The target is a helix-turn-helix transcriptional regulator from Lentisphaerota, possibly one domain of a larger protein.

Target sequence: MTPASRDIPSPIRSLIEAAGHFTQSLGLGRVLGQIYAFLYFTPHPRTLDDLTHALGISKGSASMGVRQLAQWGALEPVWVKGDRKDYYRARDNFGRILKNILQDMAGKRLEASAMALTEAEHAIHPHPSPGIDPDSEAFIQQRLETLRAFQHKIQSAWGSFAVGFLSK

Starting binder, a 66-residue minibinder: SSLSPERLAAIATAVVVVVKEETGDDSEEMREKAVREATQVAVVLGADPDDARRLIEQAVRRLRSS

Predicted complex (target, then binder):
Amino acid sequence: MTPASRDIPSPIRSLIEAAGHFTQSLGLGRVLGQIYAFLYFTPHPRTLDDLTHALGISKGSASMGVRQLAQWGALEPVWVKGDRKDYYRARDNFGRILKNILQDMAGKRLEASAMALTEAEHAIHPHPSPGIDPDSEAFIQQRLETLRAFQHKIQSAWGSFAVGFLSK
Amino acid sequence: SSLSPERLAAIATAVVVVVKEETGDDSEEMREKAVREATQVAVVLGADPDDARRLIEQAVRRLRSS
Repeated sequence: MTPASRDIPSPIRSLIEAAGHFTQSLGLGRVLGQIYAFLYFTPHPRTLDDLTHALGISKGSASMGVRQLAQWGALEPVWVKGDRKDYYRARDNFGRILKNILQDMAGKRLEASAMALTEAEHAIHPHPSPGIDPDSEAFIQQRLETLRAFQHKIQSAWGSFAVGFLSK
Repeated sequence: SSLSPERLAAIATAVVVVVKEETGDDSEEMREKAVREATQVAVVLGADPDDARRLIEQAVRRLRSS
């Protein structure tokens, strides 16, 4: 237990750890769940420095985590008159937050797949690799075209699913 | 490659929360929708469709109302 976590009541500290475990189980890392849960149970807006002290994380981790959580709509900036520091507060729209997370995870996977196909296509075209004979190159090129067609189908199907998922 | 049972359970949990908020109930129809949607997410993330569906069904059953 870090010194910073001692300032948080034990039942709340357990919820912060559970939230961290949940985001880690999703493959997103523990820090995101910890930041969100800490802010969720804190009655006042907090700065990045508050997060580092309370959670025992680096300022870089706090900054990146806050940015990602804001992108999902999980927290919002708070303006404090006369203070130049950036403050943050958790939002209480669980369904929308989780929907955004799921859509982002799937979207990033599809984008990564599309980029990998593009890089492979460029490696074959228009400059044949000296170590690949023409028949092997033609076979690989045809396989890449098939994979591209399949990737488009999946991305289109996901787009239709995401619209239905959001609109209902 | 396949996703771990732990990750599939986390996906199932997230989708159940989303679907339950949309339907407003804990019906068999809500459960079936959650399984379908969580399986679709899992497949996009690289899971085998049949393994994902089976494990997600189990996870959704365990998440039945308090």

The site is largely helical and hydrophobic. It takes in target Phe22, Ser25 and Leu26, a stretch from Phe94 to Leu110, and the aromatic residues Trp158, Phe161 and Phe165, with positive charge supplied by Lys99, Arg109 and Lys168. The binder meets it with helices 1 and 2. All structures and binding effects described here come from computation, not from laboratory measurement.

Each mutant is built on and compared with the current lead, initially the starting binder. Replaced residues always belong to the binder.

With Gln40Ile, predicted binding is improved. Gln40, in helix 2, lies against target Phe161, and isoleucine keeps that contact while also reaching Trp158. A branched hydrocarbon probably suits these aromatic rings better than an amide, which must shed water to pack there. This mutant becomes the current lead.

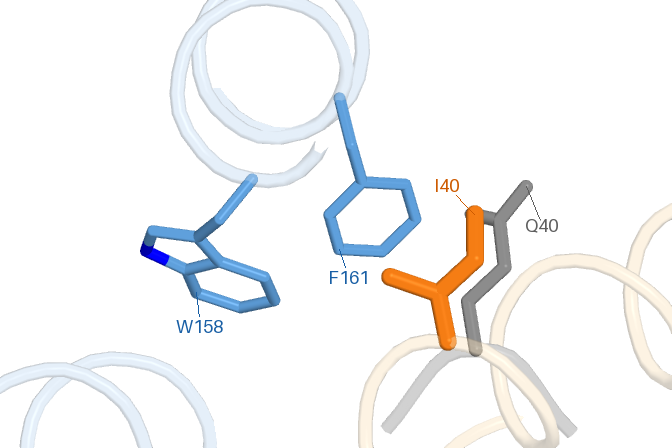
Gln40Ile beside target Trp158 and Phe161, with the old side chain in gray, the new one in orange and target residues in blue. Each close-up shows one of several predicted models, with close polar atoms joined by dashes; the text goes by what most predictions agree on, which may be fewer bonds.

Arg7Val + Ile11Leu + Glu21Gln is strongly disfavored by the calculation, which finds no reliable bound arrangement. All three positions are in helix 1. In the lead, Arg7 packs against target Leu26 and hydrogen-bonds to its backbone, Ile11 only grazes Leu26, and Glu21 hydrogen-bonds to the backbone of target Gly95. Valine cannot make arginine's hydrogen bond, and glutamine is a weaker acceptor than glutamate, but their effects cannot be separated here.

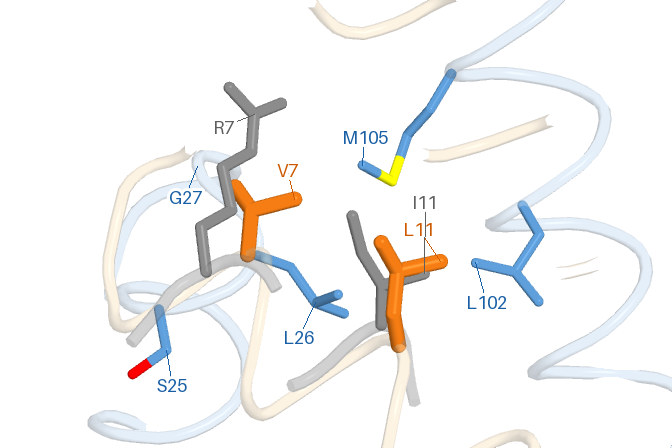
Arg7Val and Ile11Leu, superposed on the lead's pose, near target Leu26, Leu102 and Met105.

For Thr13Ala + Val18Ile + Val41Ile, the predicted effect is positive. In helix 1, Ala13 gives up threonine's contact with target Phe22, while Ile18 keeps valine's partners, Gly95, Leu98, Lys99 and Phe165. In helix 2, Val41 touches target Trp158 and Phe161, and the longer Ile41 adds Leu102 and Phe165. Binder Ala14 meanwhile loses Leu102, and Ile40 loses Trp158. Fuller hydrophobic packing at position 41 is a plausible source of the gain, although no replacement is isolated. All three are carried forward in the new lead.

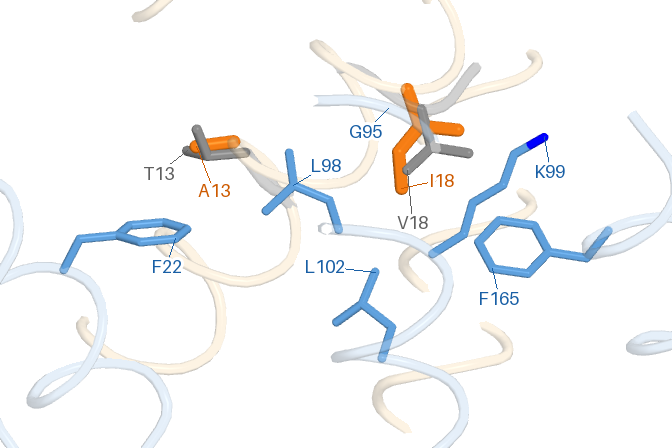
Val18Ile and Thr13Ala with target Phe22, Gly95, Leu98, Lys99, Leu102 and Phe165.

Predicted binding is greatly reduced by Arg7Met + Val17Phe + Glu37Lys. Arg7, whose only steady contact in this lead is packing on target Leu26, gives way to a methionine touching both Ser25 and Leu26. Phe17 adds target Phe94 to valine's contact with Leu98. However, Lys37 in helix 2 retains only Phe165 of glutamate's partners, losing Phe161, and binder Glu6 loses its hydrogen bond and packing with Ser25. The new hydrophobic contacts apparently fail to compensate.

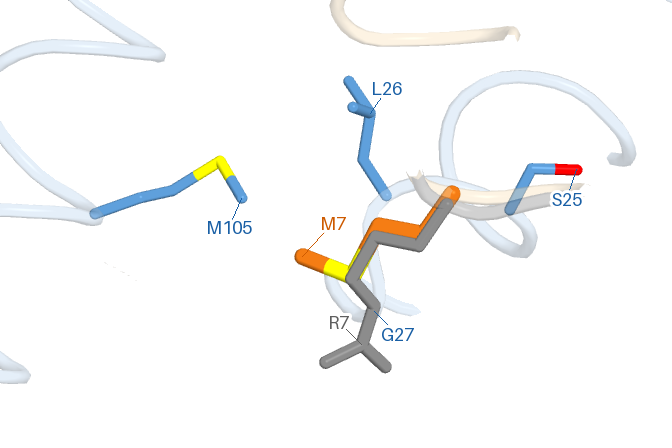
Arg7Met with target Ser25, Leu26, Gly27 and Met105.

Arg7Met + Lys20Phe + Glu37Lys is predicted to be severely damaging, and the binder can no longer be placed with confidence. Lys20, in helix 1, has no lasting target contact, so phenylalanine there may simply expose a hydrophobic ring. The other replacements are shared with the preceding mutant, which casts suspicion on them. Lys37 could be repelled by nearby target Lys168, though this remains an inference.

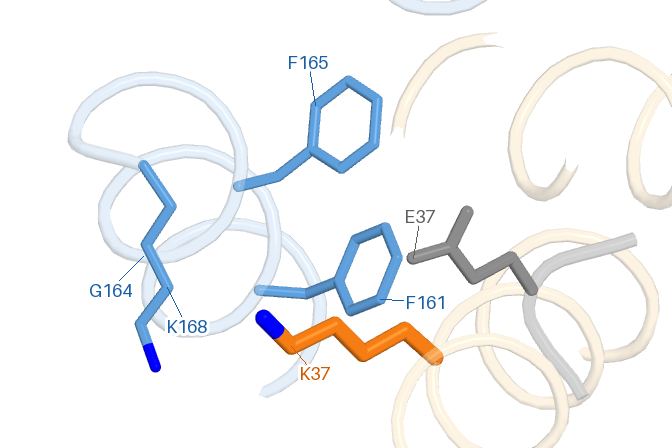
Glu37Lys with target Phe161, Gly164, Phe165 and Lys168.

Gln58Glu leaves predicted binding essentially unchanged. Position 58 is in helix 3, and neither side chain makes a persistent contact with the target. A negative charge this far from the site seems to matter little, and the lead keeps Gln58.

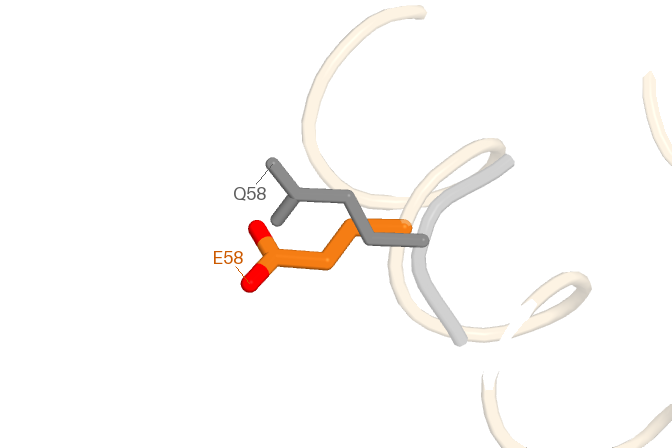
Gln58Glu, with no target residue near enough to be drawn.

The predicted effect of Ala10Val + Glu21Tyr + Glu37Asn is strongly negative, with no dependable model of the complex. Ala10, in helix 1, nestles against target Phe22, Ser25 and Leu26, where valine may be too bulky. Tyr21 removes the carboxylate that bonds to the Gly95 backbone, and Asn37 shortens the side chain lying along Phe161 and Phe165. Any of these could contribute.

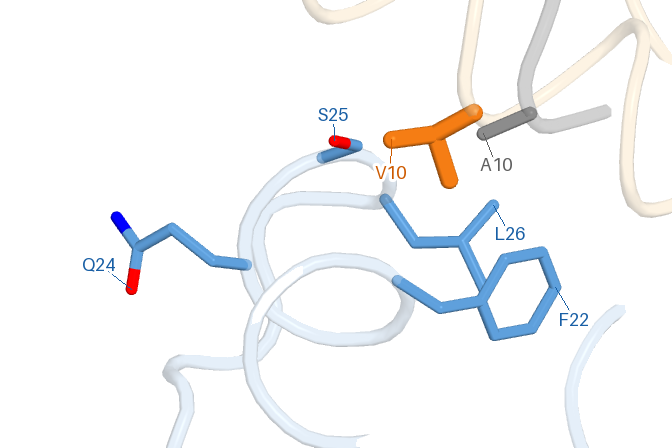
Ala10Val, superposed on the lead's pose, with target Phe22, Gln24, Ser25 and Leu26.

Arg7Met alone sharply reduces predicted binding and leaves the binder's position uncertain. Methionine should be able to reproduce arginine's packing on target Leu26, so that contact does not explain the result. The charged, hydrogen-bonding tip may matter, as its backbone bond to Leu26 in earlier leads suggests. This replacement could by itself account for the losses in both earlier mutants containing it, which weakens the case against Lys37.

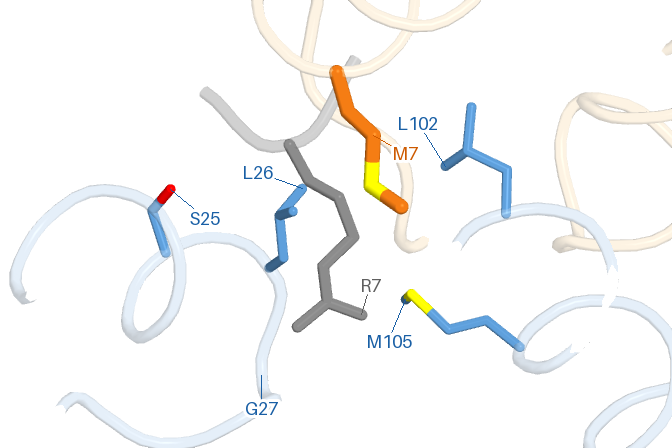
Arg7Met with target Ser25, Leu26, Gly27, Leu102 and Met105.

The calculation heavily disfavors Ile18Asn + Glu37Trp + Ile41Met and yields no convincing complex. Asparagine puts a polar amide where Ile18 packs against target Leu98 and Phe165. Trp37 brings a large ring to glutamate's place beside Phe161 and Phe165, and Met41 substitutes a flexible chain for the compact isoleucine among Leu102 and the aromatic residues. Burial of a polar group and crowding are both possible causes.

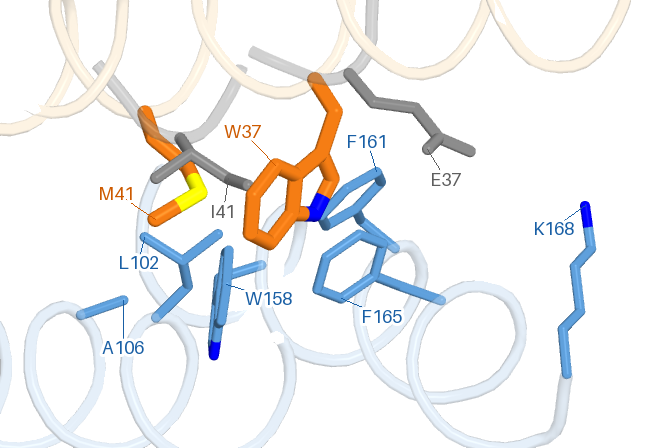
Glu37Trp and Ile41Met, superposed on the lead's pose, with target Leu102, Trp158, Phe161, Phe165 and Lys168.

With Glu6Ser + Ala14Thr + Ile18Lys, predicted binding is much reduced, and no trustworthy pose emerges. Serine is probably too short to keep the hydrogen bond from Glu6 to target Ser25. Threonine adds bulk and a hydroxyl where Ala14 meets Leu98. Lys18 would put a positive charge on a hydrophobic patch next to target Lys99, an unpromising combination, although its share of the loss is unknown.

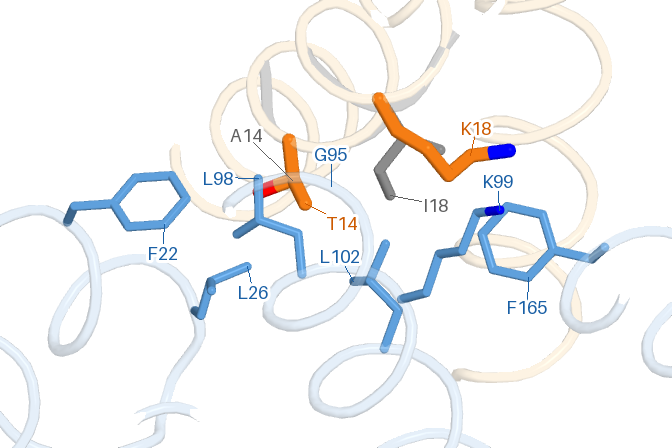
Ile18Lys and Ala14Thr, superposed on the lead's pose, with target Phe22, Leu98, Lys99, Leu102 and Phe165.

Glu6Asp + Glu22Val + Ile41Val has a large negative predicted effect, leaving the mode of binding unresolved. Asp6 keeps the charge but has less reach toward target Ser25. Val22 cannot form the salt bridge that Glu22, in helix 1, makes with target Lys99. Val41 restores the smaller residue that did not reach Leu102 or Phe165. Since earlier leads dock with Val41, the acidic positions are the likelier suspects, though the combination may matter.

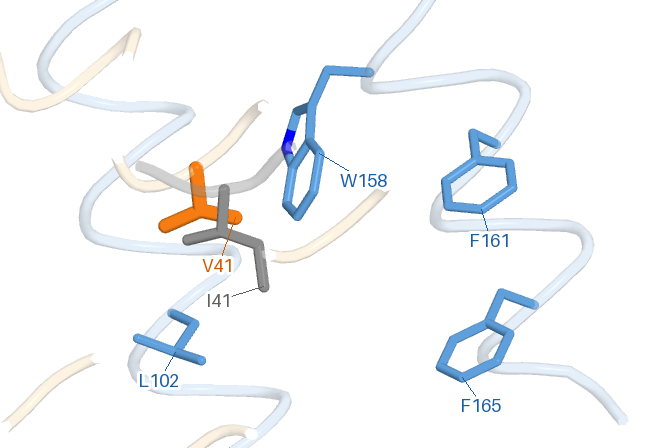
Ile41Val with target Leu102, Trp158, Phe161 and Phe165.

Glu6Leu + Ala10Tyr + Glu22Trp is predicted to be highly damaging, and the model settles on no clear interface. Leu6 cannot hydrogen-bond to target Ser25 through its side chain, and Trp22 removes the negative charge beside Lys99 and Lys168. Tyr10 must also fit a ring where only a methyl group sits against Phe22 and Leu26. Added hydrophobic bulk seems a poor trade for these polar contacts and close fit.

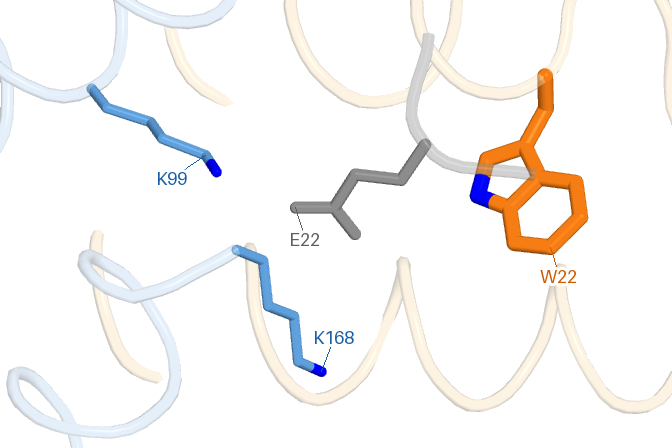
Glu22Trp, superposed on the lead's pose, with target Lys99 and Lys168.

Predicted binding falls steeply with Arg7His + Glu21Asp + Val44Phe, again without a well-defined complex. Histidine lacks the length and dependable charge of Arg7 beside target Leu26, and Asp21 may fall short of the Gly95 backbone. Val44, in helix 2, fits against target Ala106, Leu110 and Trp158, where phenylalanine could clash. Given the sensitivity of position 7, the other replacements cannot be judged individually.

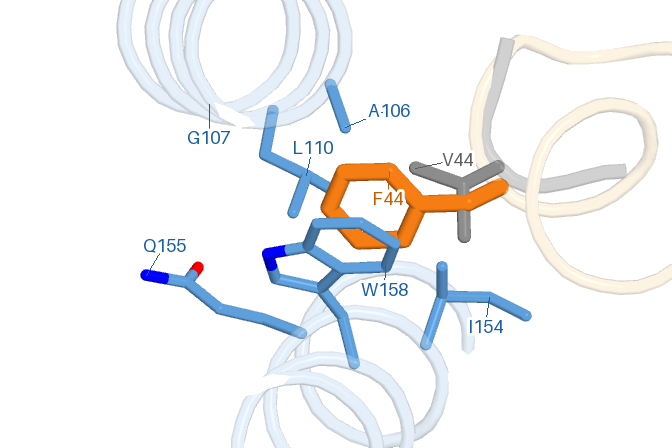
Val44Phe, superposed on the lead's pose, with target Ala106, Leu110, Ile154 and Trp158.

Val17Phe on its own is predicted to be tolerated, with no clear gain or loss. The ring keeps valine's contact with target Leu98 and adds Phe94, but binder Ile18 loses Gly95 and Glu37 loses Phe165. These changes may offset one another. Phe17 is thus unlikely to be the main fault in the earlier mutant that contains it. The lead retains Val17.

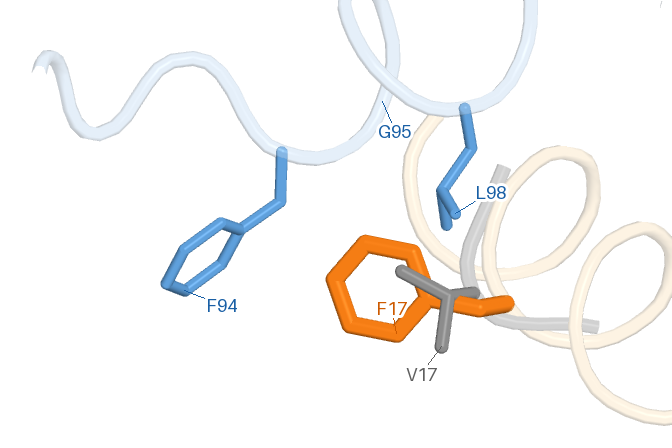
Val17Phe with target Phe94, Gly95 and Leu98.

Val17Ala + Glu37Gln + Val44Ile is disfavored by the calculation, and by a wide margin. Ile44 keeps valine's partners and adds target Arg109 and Ile154, while Gln37 still packs on Phe161 and Phe165 but lacks the charge. Ala17, however, scarcely reaches Leu98, and elsewhere binder Ala14 loses Leu98, Ile18 loses Gly95 and Glu22 loses Lys168. Helix 1 appears to loosen, whether through the smaller residue at 17, the larger one at 44 or the missing charge.

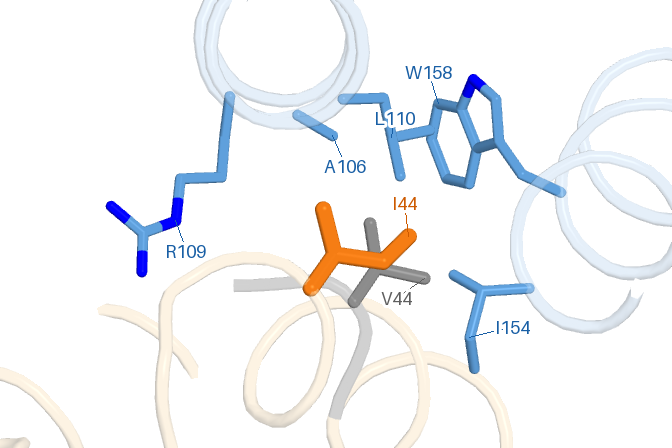
Val44Ile with target Ala106, Arg109, Leu110, Ile154 and Trp158.

For Glu6Asp + Val15Phe + Leu45Gln, predicted binding is greatly reduced, and the docking is unreliable. Asp6 again shortens the partner of target Ser25. Val15, in helix 1, only brushes Leu102, and a ring there may disturb the surrounding packing. Leu45, in helix 2, rests on target Met105 and makes a backbone hydrogen bond with Arg109. Glutamine could preserve that bond but is a poorer match for methionine. The cause cannot be narrowed to one replacement.

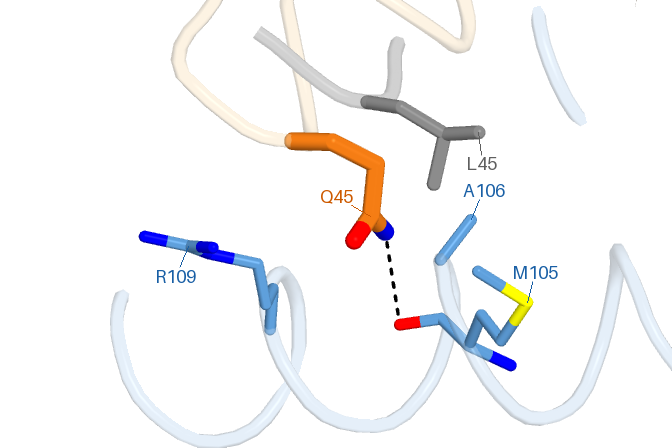
Leu45Gln with target Met105, Ala106 and Arg109.

The best design overall is the starting binder with Thr13Ala + Val18Ile + Gln40Ile + Val41Ile. Its predicted binding is greatly improved over the start, and its interface is modelled with confidence.

Final sequence: SSLSPERLAAIAAAVVVIVKEETGDDSEEMREKAVREATIIAVVLGADPDDARRLIEQAVRRLRSS

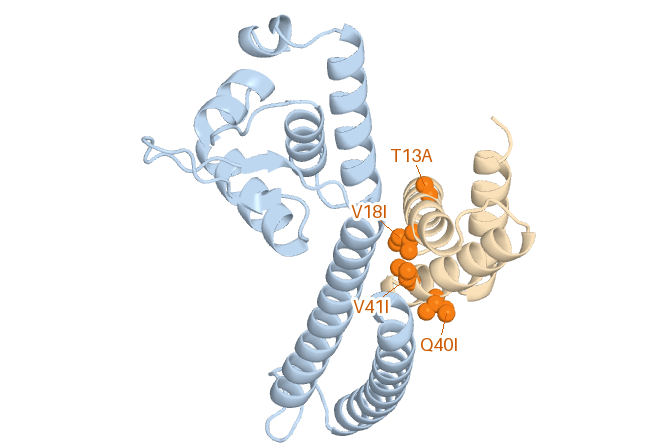
The final complex, with the target in pale blue, the binder in pale orange and side chains that differ from the start as orange spheres.

Against this target, the predictions favor a hydrophobic center of medium-sized, branched side chains. Binder Ile40 covers target Phe161, Ile41 fits among Leu102, Trp158, Phe161 and Phe165, and Ile18 lies against Leu98 and Phe165. Val17, Val44 and Leu45 extend this surface to Leu98, Leu110 and Met105, respectively, and position 17 also accepts phenylalanine. Alanine suits the close approaches at positions 10 and 14 and suffices at 13.

Around that center, the predictions favor long, charged side chains: Arg7 at target Leu26, Glu6 at Ser25, Glu21 at the Gly95 backbone, Glu22 at Lys99, and Glu37 along Phe161 and Phe165. The clearest single change to avoid is methionine in place of Arg7. Shortening or neutralizing the glutamates, putting polar groups at 18 or 45, and enlarging 10, 14 or 44 also look unfavorable, though that evidence comes only from combined replacements.